Engineer: This site on a DUF4253 domain-containing protein mixes greasy helical surface with charged and polar groups. How does a nanobody cover the first while satisfying the second?

The target sequence is: MNEFDIIKEKKTNGANYDLSSEDIINKLIDWNSKYGVSISHVDHNRFEISFTTLPDNLEALAQDIYSFCPDIIEQGYGCLDEMIEMFEESEQLIPDSIKEQIEGVDLNDDGYGLKVLQNVMSKDKKLVLWWD

The starting nanobody is: QVQLVESGGGLAQAGGSLRLSCAASGRTSNIKIMAWFRQPPGKEREFVAAGTLPSGSTYYADSVKGRFTISRDNAKNTVYLQMNSLKPEDTAVYYCAASYLFGSYDEDYYVYWGQGTQVTVSS

Predicted starting complex, target first:
Amino acid sequence: MNEFDIIKEKKTNGANYDLSSEDIINKLIDWNSKYGVSISHVDHNRFEISFTTLPDNLEALAQDIYSFCPDIIEQGYGCLDEMIEMFEESEQLIPDSIKEQIEGVDLNDDGYGLKVLQNVMSKDKKLVLWWD
Amino acid sequence: QVQLVESGGGLAQAGGSLRLSCAASGRTSNIKIMAWFRQPPGKEREFVAAGTLPSGSTYYADSVKGRFTISRDNAKNTVYLQMNSLKPEDTAVYYCAASYLFGSYDEDYYVYWGQGTQVTVSS
């Protein structure tokens, strides 16, 4: 019995990237063996993942996460410059949580989304993964 | 640059139904997600439901799953919240919110907000 069987029960998948529930379970087993992981809030195309242990250098893991779940960069952390612009155009303050995520990150750097992802992992050791 | 206007709030009896609407106007082409949040009396604002573009995926807080349904009319840039089997605990100000980014039930990722509509459920 496998704590990731909830992925099969919920039929969680990344169909827009040809990822089946089995592909997701296999990835979680691999990450669990390396880092220790747990999942929560499992839905049909998303879940929260928590890491017990992270490597000192997060670059390789961040790239692995991006390859597995491109949407969290392509439609998320890689788009924070546009979202910040929208807050500013609406004369709203940028929320503190977003300021923390971009701390030390050059938003003019083409690959900045991977650096934001590293900030998020280093602070909380958890992420929401989603395909949409 | 985007305005959200909620409607449909009001008084209901426990077990009853209400339907909320949120019409978006202005520069709506950048909106990727529309959501409902609610603020119960004396409590923090909490996520209720969301719907995404282009897939139309829907997400619900556990407290409303099976009772509330979010839907969307893309031609009218309007999102709806059908609230069935209402409970006194559903009493709150309901807010429509919209964002360019998907990825969080966290209100901090929502740029545009409506003014809210009161829902009151009496026992």
């Amino acid at each position: 019995m496998n704590e990731f069987d909830i992925i099969k029960e919920k039929k969680t998948n990344g169909a827009n990237y040809d990822l089946s529930s089995e592909d997701i379970i296999n990835k979680l087993i691999d990450w669990n063996s390396k880092y220790g992981v747990s999942i929560s809030h499992v839905d049909h195309n998303r879940f929260e993942i928590s890491f017990t242990t992270l490597p000192d250098n997060l670059e390789a893991l961040a790239q692995d996460i991006y390859s597995f779940c491109p949407d969290i960069i392509e439609q998320g952390y890689g788009c924070l410059d546009e979202m910040i612009e929208m807050f500013e155009e609406s004369e709203q303050l940028i929320p503190d949580s977003i300021k923390e995520q971009i701390e030390g990150v050059d938003l003019n750097d083409d690959g900045y989304g991977l650096k934001v992802l590293q900030n998020v992992m280093s602070k909380d050791k958890k992420l929401v993964l989603w395909w949409d | 640059q985007v305005q959200l206007v909620e409607s449909g709030g009001g008084l209901a009896q426990a077990g009853g139904s209400l339907r909320l609407s949120c019409a978006a106007s202005g520069r709506t082409s950048n909106i990727k997600i529309m959501a409902w949040f609610r603020q119960p009396p004396g409590k923090e604002r909490e996520f209720v439901a969301a719907g995404t573009l282009p897939s139309g995926s829907t997400y619900y807080a556990d407290s409303v799953k099976g009772r509330f349904t979010i839907s969307r009319d893309n031609a009218k840039n309007t999102v709806y919240l059908q609230m069935n089997s209402l409970k006194p605990e559903d009493t709150a100000v309901y807010y429509c919110a919209a964002s360019y980014l998907f990825g969080s039930y966290d209100e901090d990722y929502y740029v545009y907000w409506g003014q809210g509509t009161q829902v009151t459920v009496s026992s």

Analyst: It uses mainly CDR3 on the helices and CDR2 on the polar loops. Every structure and outcome here is a computational prediction about the interface, with nothing measured. Numbering runs sequentially along each chain, not by an antibody scheme. Mutations are always in the binder, and each variant is compared with its parent, the best design so far.

Engineer: CDR3's Tyr105 rests against target Arg46. What does tyrosine 105 to tryptophan do?

Analyst: It is predicted to be tolerated, and the parent stays. Tryptophan also lies against Arg46, so either ring seems to suit the arginine.

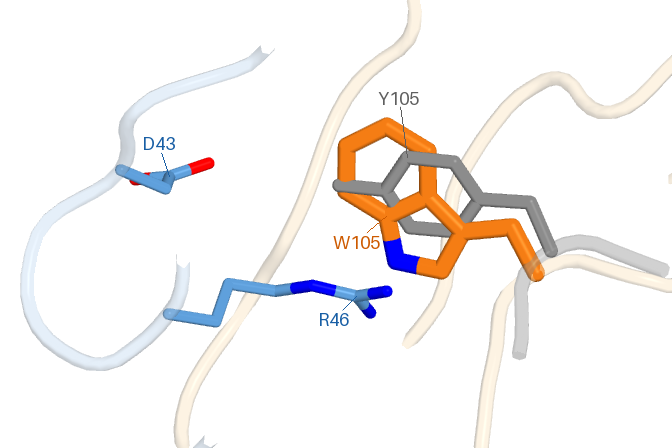
Tyrosine 105 to tryptophan near target Asp43 and Arg46, with the old side chain gray, the new one orange and target residues blue. Dashes in these pictures mark polar contacts in a single prediction; the text goes by what most predictions agree on, which may be fewer bonds.

Engineer: And phenylalanine 102 to tryptophan, where CDR3 meets target Trp130?

Analyst: Predicted affinity holds steady, so it is not kept. The larger ring still contacts Trp130 and apparently adds nothing useful.

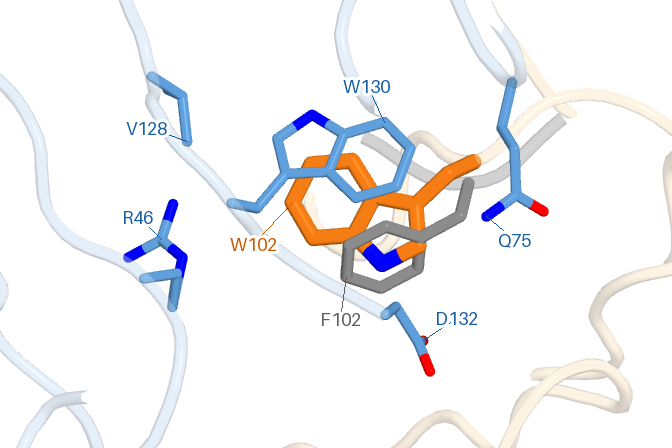
Phenylalanine 102 to tryptophan, with target Arg46, Gln75, Trp130 and Asp132.

Engineer: Leu101 in CDR3 touches target Cys79 and Met83. What about leucine 101 to aspartate?

Analyst: The modelled interaction is about as strong, and the parent remains. Aspartate forms a salt bridge with target Arg46 but sits near the like-charged Asp132, while binder Phe102 leaves target Trp130 for Leu80 and Met83. Gains and losses may cancel.

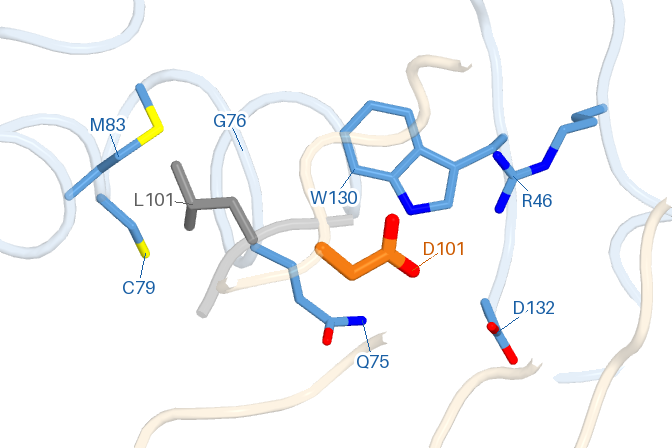
Leucine 101 to aspartate, with target Arg46, Cys79, Met83 and Asp132.

Engineer: Ser99 in CDR3 only grazes target Met83. How does serine 99 to proline fare?

Analyst: Predicted affinity decreases, and it is dropped. Proline makes no lasting target contact, and binder Ser57 loses its hydrogen bond to target Asn45. Proline's constrained backbone may distort the loop.

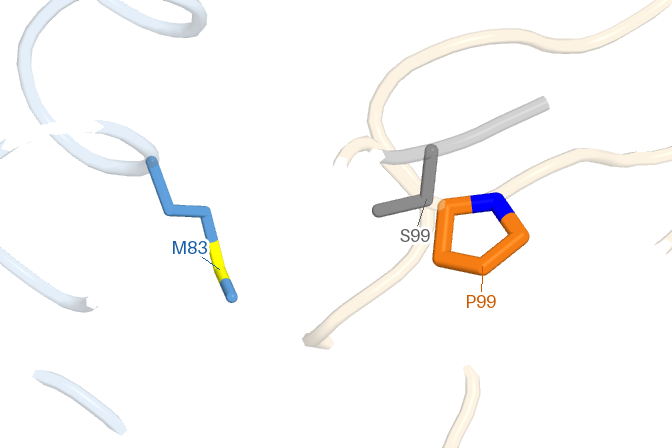
Serine 99 to proline, with target Met83.

Engineer: Back beside target Cys79 and Met83, what about leucine 101 to methionine?

Analyst: It is tolerated in the predictions, without replacing the parent. Methionine reaches target Gly76, Tyr77, Leu80 and Met83, and binder Tyr105 gains a hydrogen bond to Arg46. Wider contact alone does not appear to help.

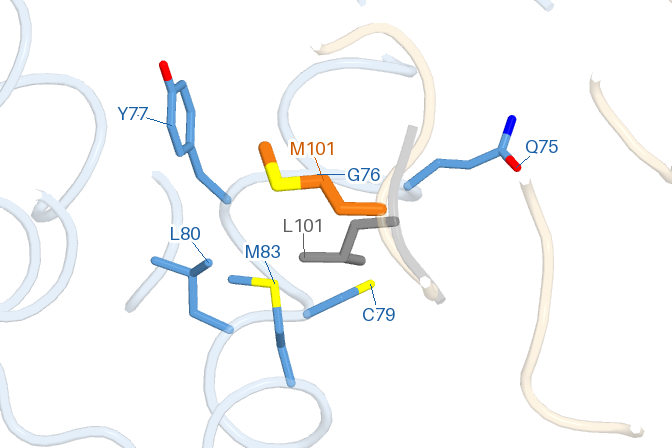
Leucine 101 to methionine, with target Gly76, Tyr77, Leu80 and Met83.

Engineer: One variant combines serine 57 to asparagine, leucine 101 to valine and tyrosine 105 to phenylalanine. The old residues contact target Asn45, Cys79 with Met83, and Arg46, respectively.

Analyst: The modelled interaction gets stronger, and this becomes the parent. In CDR2, Asn57 hydrogen-bonds to target His44 and Asp132. Val101 adds target Gly76 and Phe105 keeps Arg46, though binder Tyr100 loses Glu82. The longer amide may link the polar loops better, but no single mutation can take the credit.

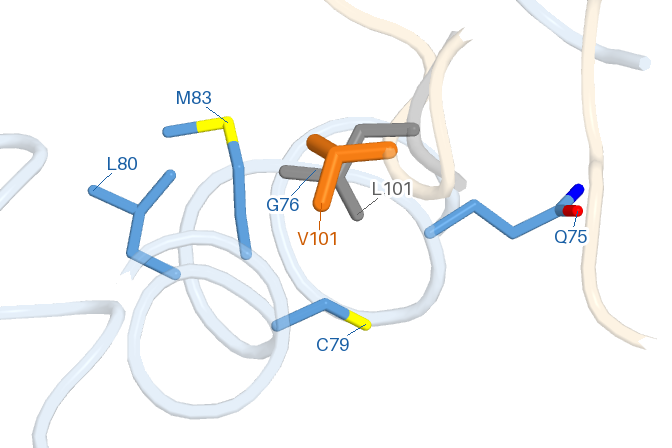
Leucine 101 to valine, with target Gly76, Cys79 and Met83.

Engineer: Ser55 in CDR2 hydrogen-bonds to target Asp132. What follows from serine 55 to glycine?

Analyst: Predicted affinity is essentially unchanged, and the parent keeps serine. That bond disappears, while binder Gly103 gains a backbone hydrogen bond to target Arg46. Asp132 has other binder partners, which may make this one dispensable.

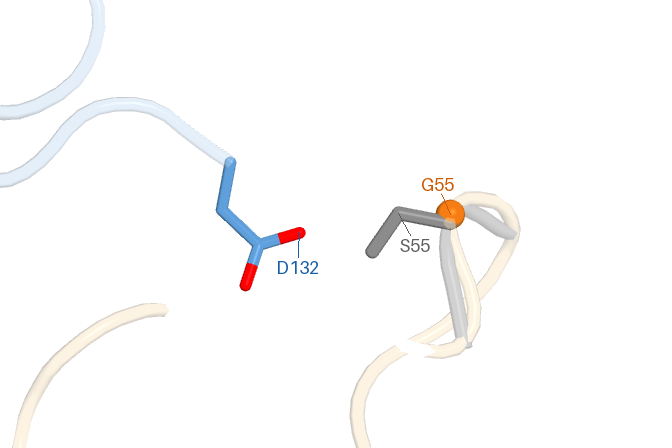
Serine 55 to glycine, with target Asp132.

Engineer: Phe102 now touches target Trp130 and Asp132 and shares a backbone hydrogen bond with Gln75. What about phenylalanine 102 to leucine?

Analyst: This is predicted to be advantageous and is carried forward. Leucine keeps those contacts and also nestles against Gln75, while binder Gly103 bonds to target Arg46 and Tyr100 regains contact with Glu82. A compact, branched side chain probably fits here better than a ring.

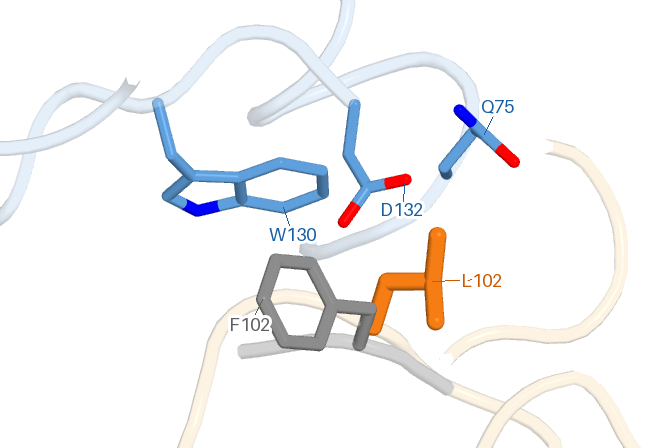
Phenylalanine 102 to leucine, with target Gln75, Trp130 and Asp132.

Engineer: Consider arginine 27 to methionine, leucine 102 to serine and phenylalanine 105 to tyrosine together. CDR1's Arg27 forms a salt bridge with target Glu89, Leu102 touches Gln75, Trp130 and Asp132, and Phe105 meets Arg46.

Analyst: The modelled interaction gets weaker, so the parent stands. Met27 has no stable partner. Ser102 and Tyr105 gain hydrogen bonds to target Asp132 and Arg46, but binder Tyr59 loses its bond to Asp132. The lost salt bridge or reduced packing at 102 could be responsible.

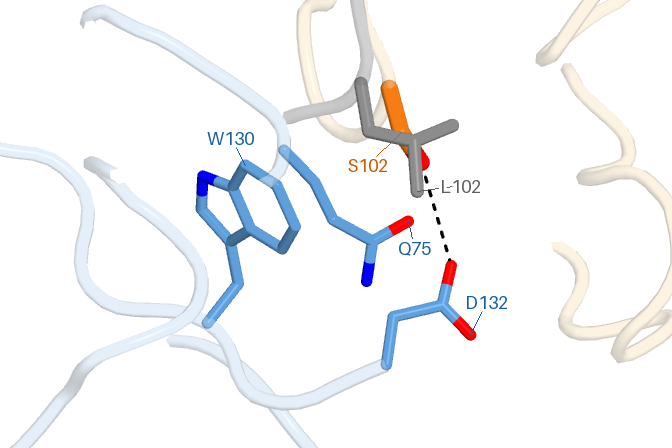
Leucine 102 to serine, with target Gln75, Trp130 and Asp132.

Engineer: CDR3's Tyr110 just brushes target Phe87. Does tyrosine 110 to phenylalanine matter?

Analyst: Predicted affinity stays about level, and the parent is retained. The ring remains at the margin, and although a few contacts elsewhere lapse, the hydroxyl seems unnecessary.

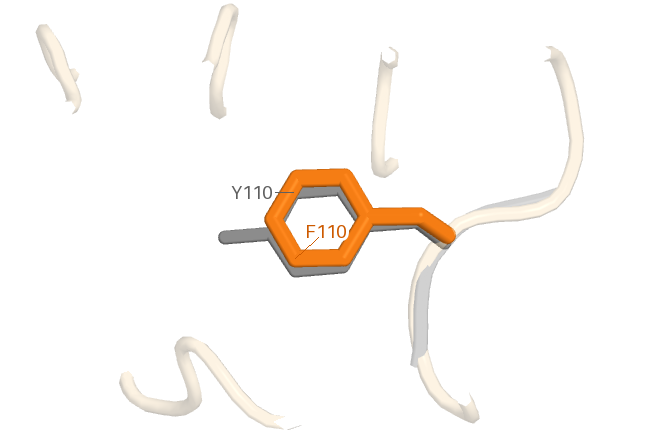
Tyrosine 110 to phenylalanine, with no target residue near enough to draw.

Engineer: Val111 in CDR3 lies against target Met86 and Phe87, its backbone bonded to Gln92. What about valine 111 to glutamine?

Analyst: It is predicted to be damaging and is set aside. Glutamine keeps Phe87 and the backbone bond but trades Met86 for Met83, and binder Tyr112 also loses Met86. A polar amide probably suits this oily patch poorly.

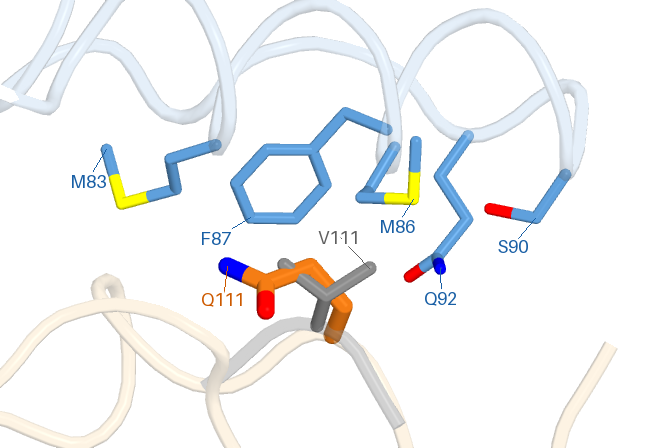
Valine 111 to glutamine, with target Met83, Met86, Phe87 and Gln92.

Engineer: CDR3's Tyr109 contacts target Met83 and Ile98 and hydrogen-bonds to Gln101. What happens with tyrosine 109 to phenylalanine?

Analyst: Predicted affinity increases, making this the new parent. The hydrogen bond goes, but the ring sits against all three residues, and binder Val111 gains target Met83. In these largely nonpolar surroundings, the hydroxyl may cost more to bury than its bond repays.

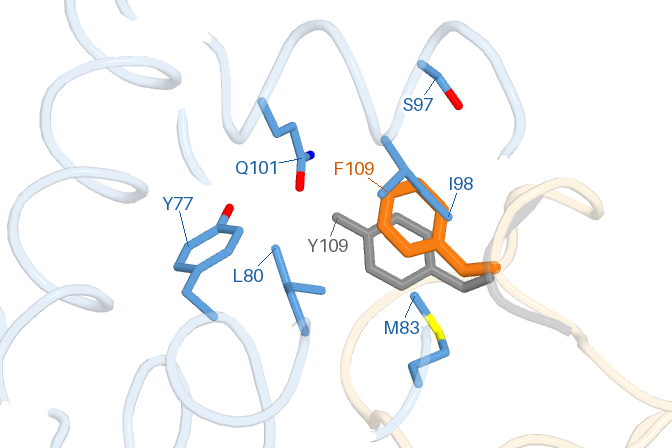
Tyrosine 109 to phenylalanine, with target Met83, Ile98 and Gln101.

Engineer: What about asparagine 57 to lysine, serine 99 to asparagine and tyrosine 110 to valine? Asn57 bonds to target His44 and Asp132, while the other two skim Met83 and Phe87.

Analyst: The modelled interaction gets much weaker, and none is kept. Lys57 loses both hydrogen bonds, Asn99 has no persistent contact, and Val110 stays peripheral. Disrupting the polar network is a plausible cause, but the three effects cannot be separated.

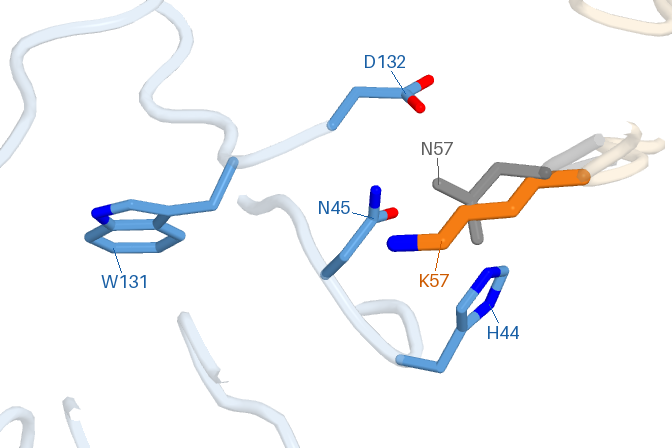
Asparagine 57 to lysine, with target His44, Asn45, Trp131 and Asp132.

Engineer: With Phe105 against target Arg46, how does phenylalanine 105 to isoleucine do?

Analyst: Predicted affinity decreases sharply despite some new contacts elsewhere, so phenylalanine stays. Isoleucine hardly reaches Arg46. Since tyrosine, tryptophan and phenylalanine all maintain that contact, the arginine likely needs a flat aromatic face, as in a cation–pi interaction.

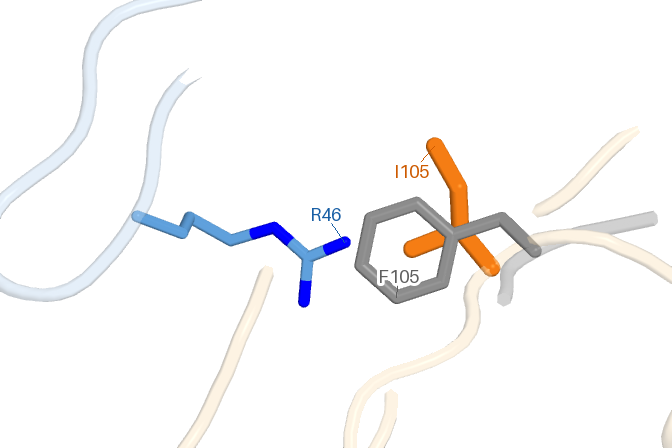
Phenylalanine 105 to isoleucine, with target Arg46.

Engineer: And serine 99 to tyrosine, at that faint contact with target Met83?

Analyst: It is predicted to be severely damaging and is discarded. Tyrosine does engage Met83, but binder Asn30, Ser55 and Tyr100 lose packing against target Met86, Asp132 and Cys79, respectively. The bulk may push the surrounding loops out of place.

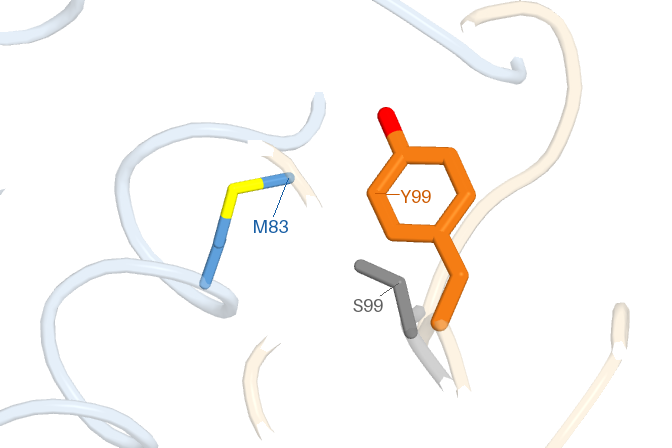
Serine 99 to tyrosine, with target Met83.

Engineer: Take asparagine 30 to tryptophan, glycine 103 to tyrosine and phenylalanine 109 to tyrosine. CDR1's Asn30 touches target Met86, Gly103's backbone bonds to Arg46, and Phe109 meets Met83, Ile98 and Gln101.

Analyst: The modelled interaction gets weaker, leaving the parent in place. Trp30 keeps Met86, Tyr103 exchanges the Arg46 bond for contact with target Trp130, and Tyr109 bonds to Gln101 again. Reversing the earlier gain at 109 probably contributes, though the other mutations may too.

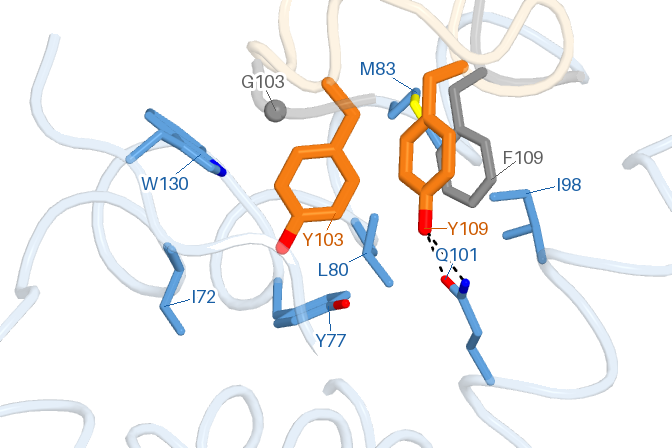
Phenylalanine 109 to tyrosine and glycine 103 to tyrosine, with target Met83, Ile98, Gln101 and Trp130.

Engineer: What about tyrosine 110 to glutamate, on the fringe of target Phe87?

Analyst: Predicted affinity decreases greatly, and the variant is rejected. Glutamate finds no steady partner, and the binder adopts a different pose. Direct contacts do not explain this; perhaps the ring supports CDR3's shape.

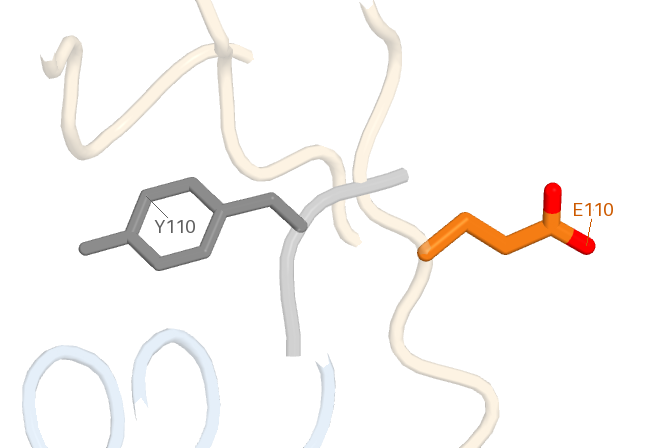
Tyrosine 110 to glutamate, with the old binder overlaid on the new pose and no target residue near enough to draw.

Engineer: How about threonine 58 to aspartate, tyrosine 59 to lysine and leucine 102 to asparagine? In CDR2, Thr58 grazes target His44, and Tyr59 bonds to Asn45 and Asp132 while touching Arg46. Leu102 meets Gln75, Trp130 and Asp132.

Analyst: Together they are predicted to be highly damaging, so the parent stays. No reliable binding arrangement emerges, so new contacts cannot be described. Replacing two well-connected residues at once may be the cause.

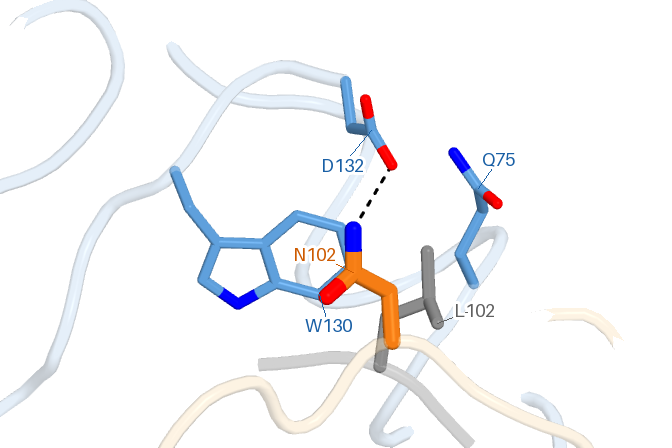
Leucine 102 to asparagine, with target Gln75, Trp130 and Asp132.

Engineer: Which design comes out best overall?

Analyst: The one carrying Asn57, Val101, Leu102, Phe105 and Phe109. Its modelled interaction is far stronger than the starting design's, and its interface is confidently predicted.

Its sequence is: QVQLVESGGGLAQAGGSLRLSCAASGRTSNIKIMAWFRQPPGKEREFVAAGTLPSGNTYYADSVKGRFTISRDNAKNTVYLQMNSLKPEDTAVYYCAASYVLGSFDEDFYVYWGQGTQVTVSS

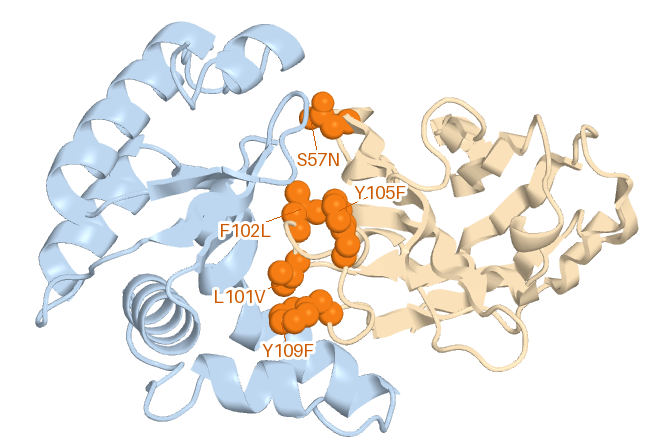
The final complex, with the target pale blue, the binder pale orange and side chains that differ from the start as orange spheres.

Engineer: So what does this target want from a binder?

Analyst: The predictions favor nonpolar CDR3 side chains over the helical patch around target Met83: phenylalanine rather than tyrosine at 109, and valine at 111, alongside Tyr100 and the more permissive position 101. They favor leucine at 102 beside target Trp130 and an aromatic ring at 105 against Arg46. In CDR2, the favored design uses neutral hydrogen-bonding residues, Thr52, Asn57 and Tyr59, around target Asp132, with the latter two also reaching His44 and Asn45.

They favor keeping a small serine at 99 and a ring at 110, although both hardly contact the target. The mutations they advise against are proline or tyrosine at 99, isoleucine at 105, glutamate at 110 and glutamine at 111. Lysine at 57 or 59 is also suspect, though it appears only alongside other mutations.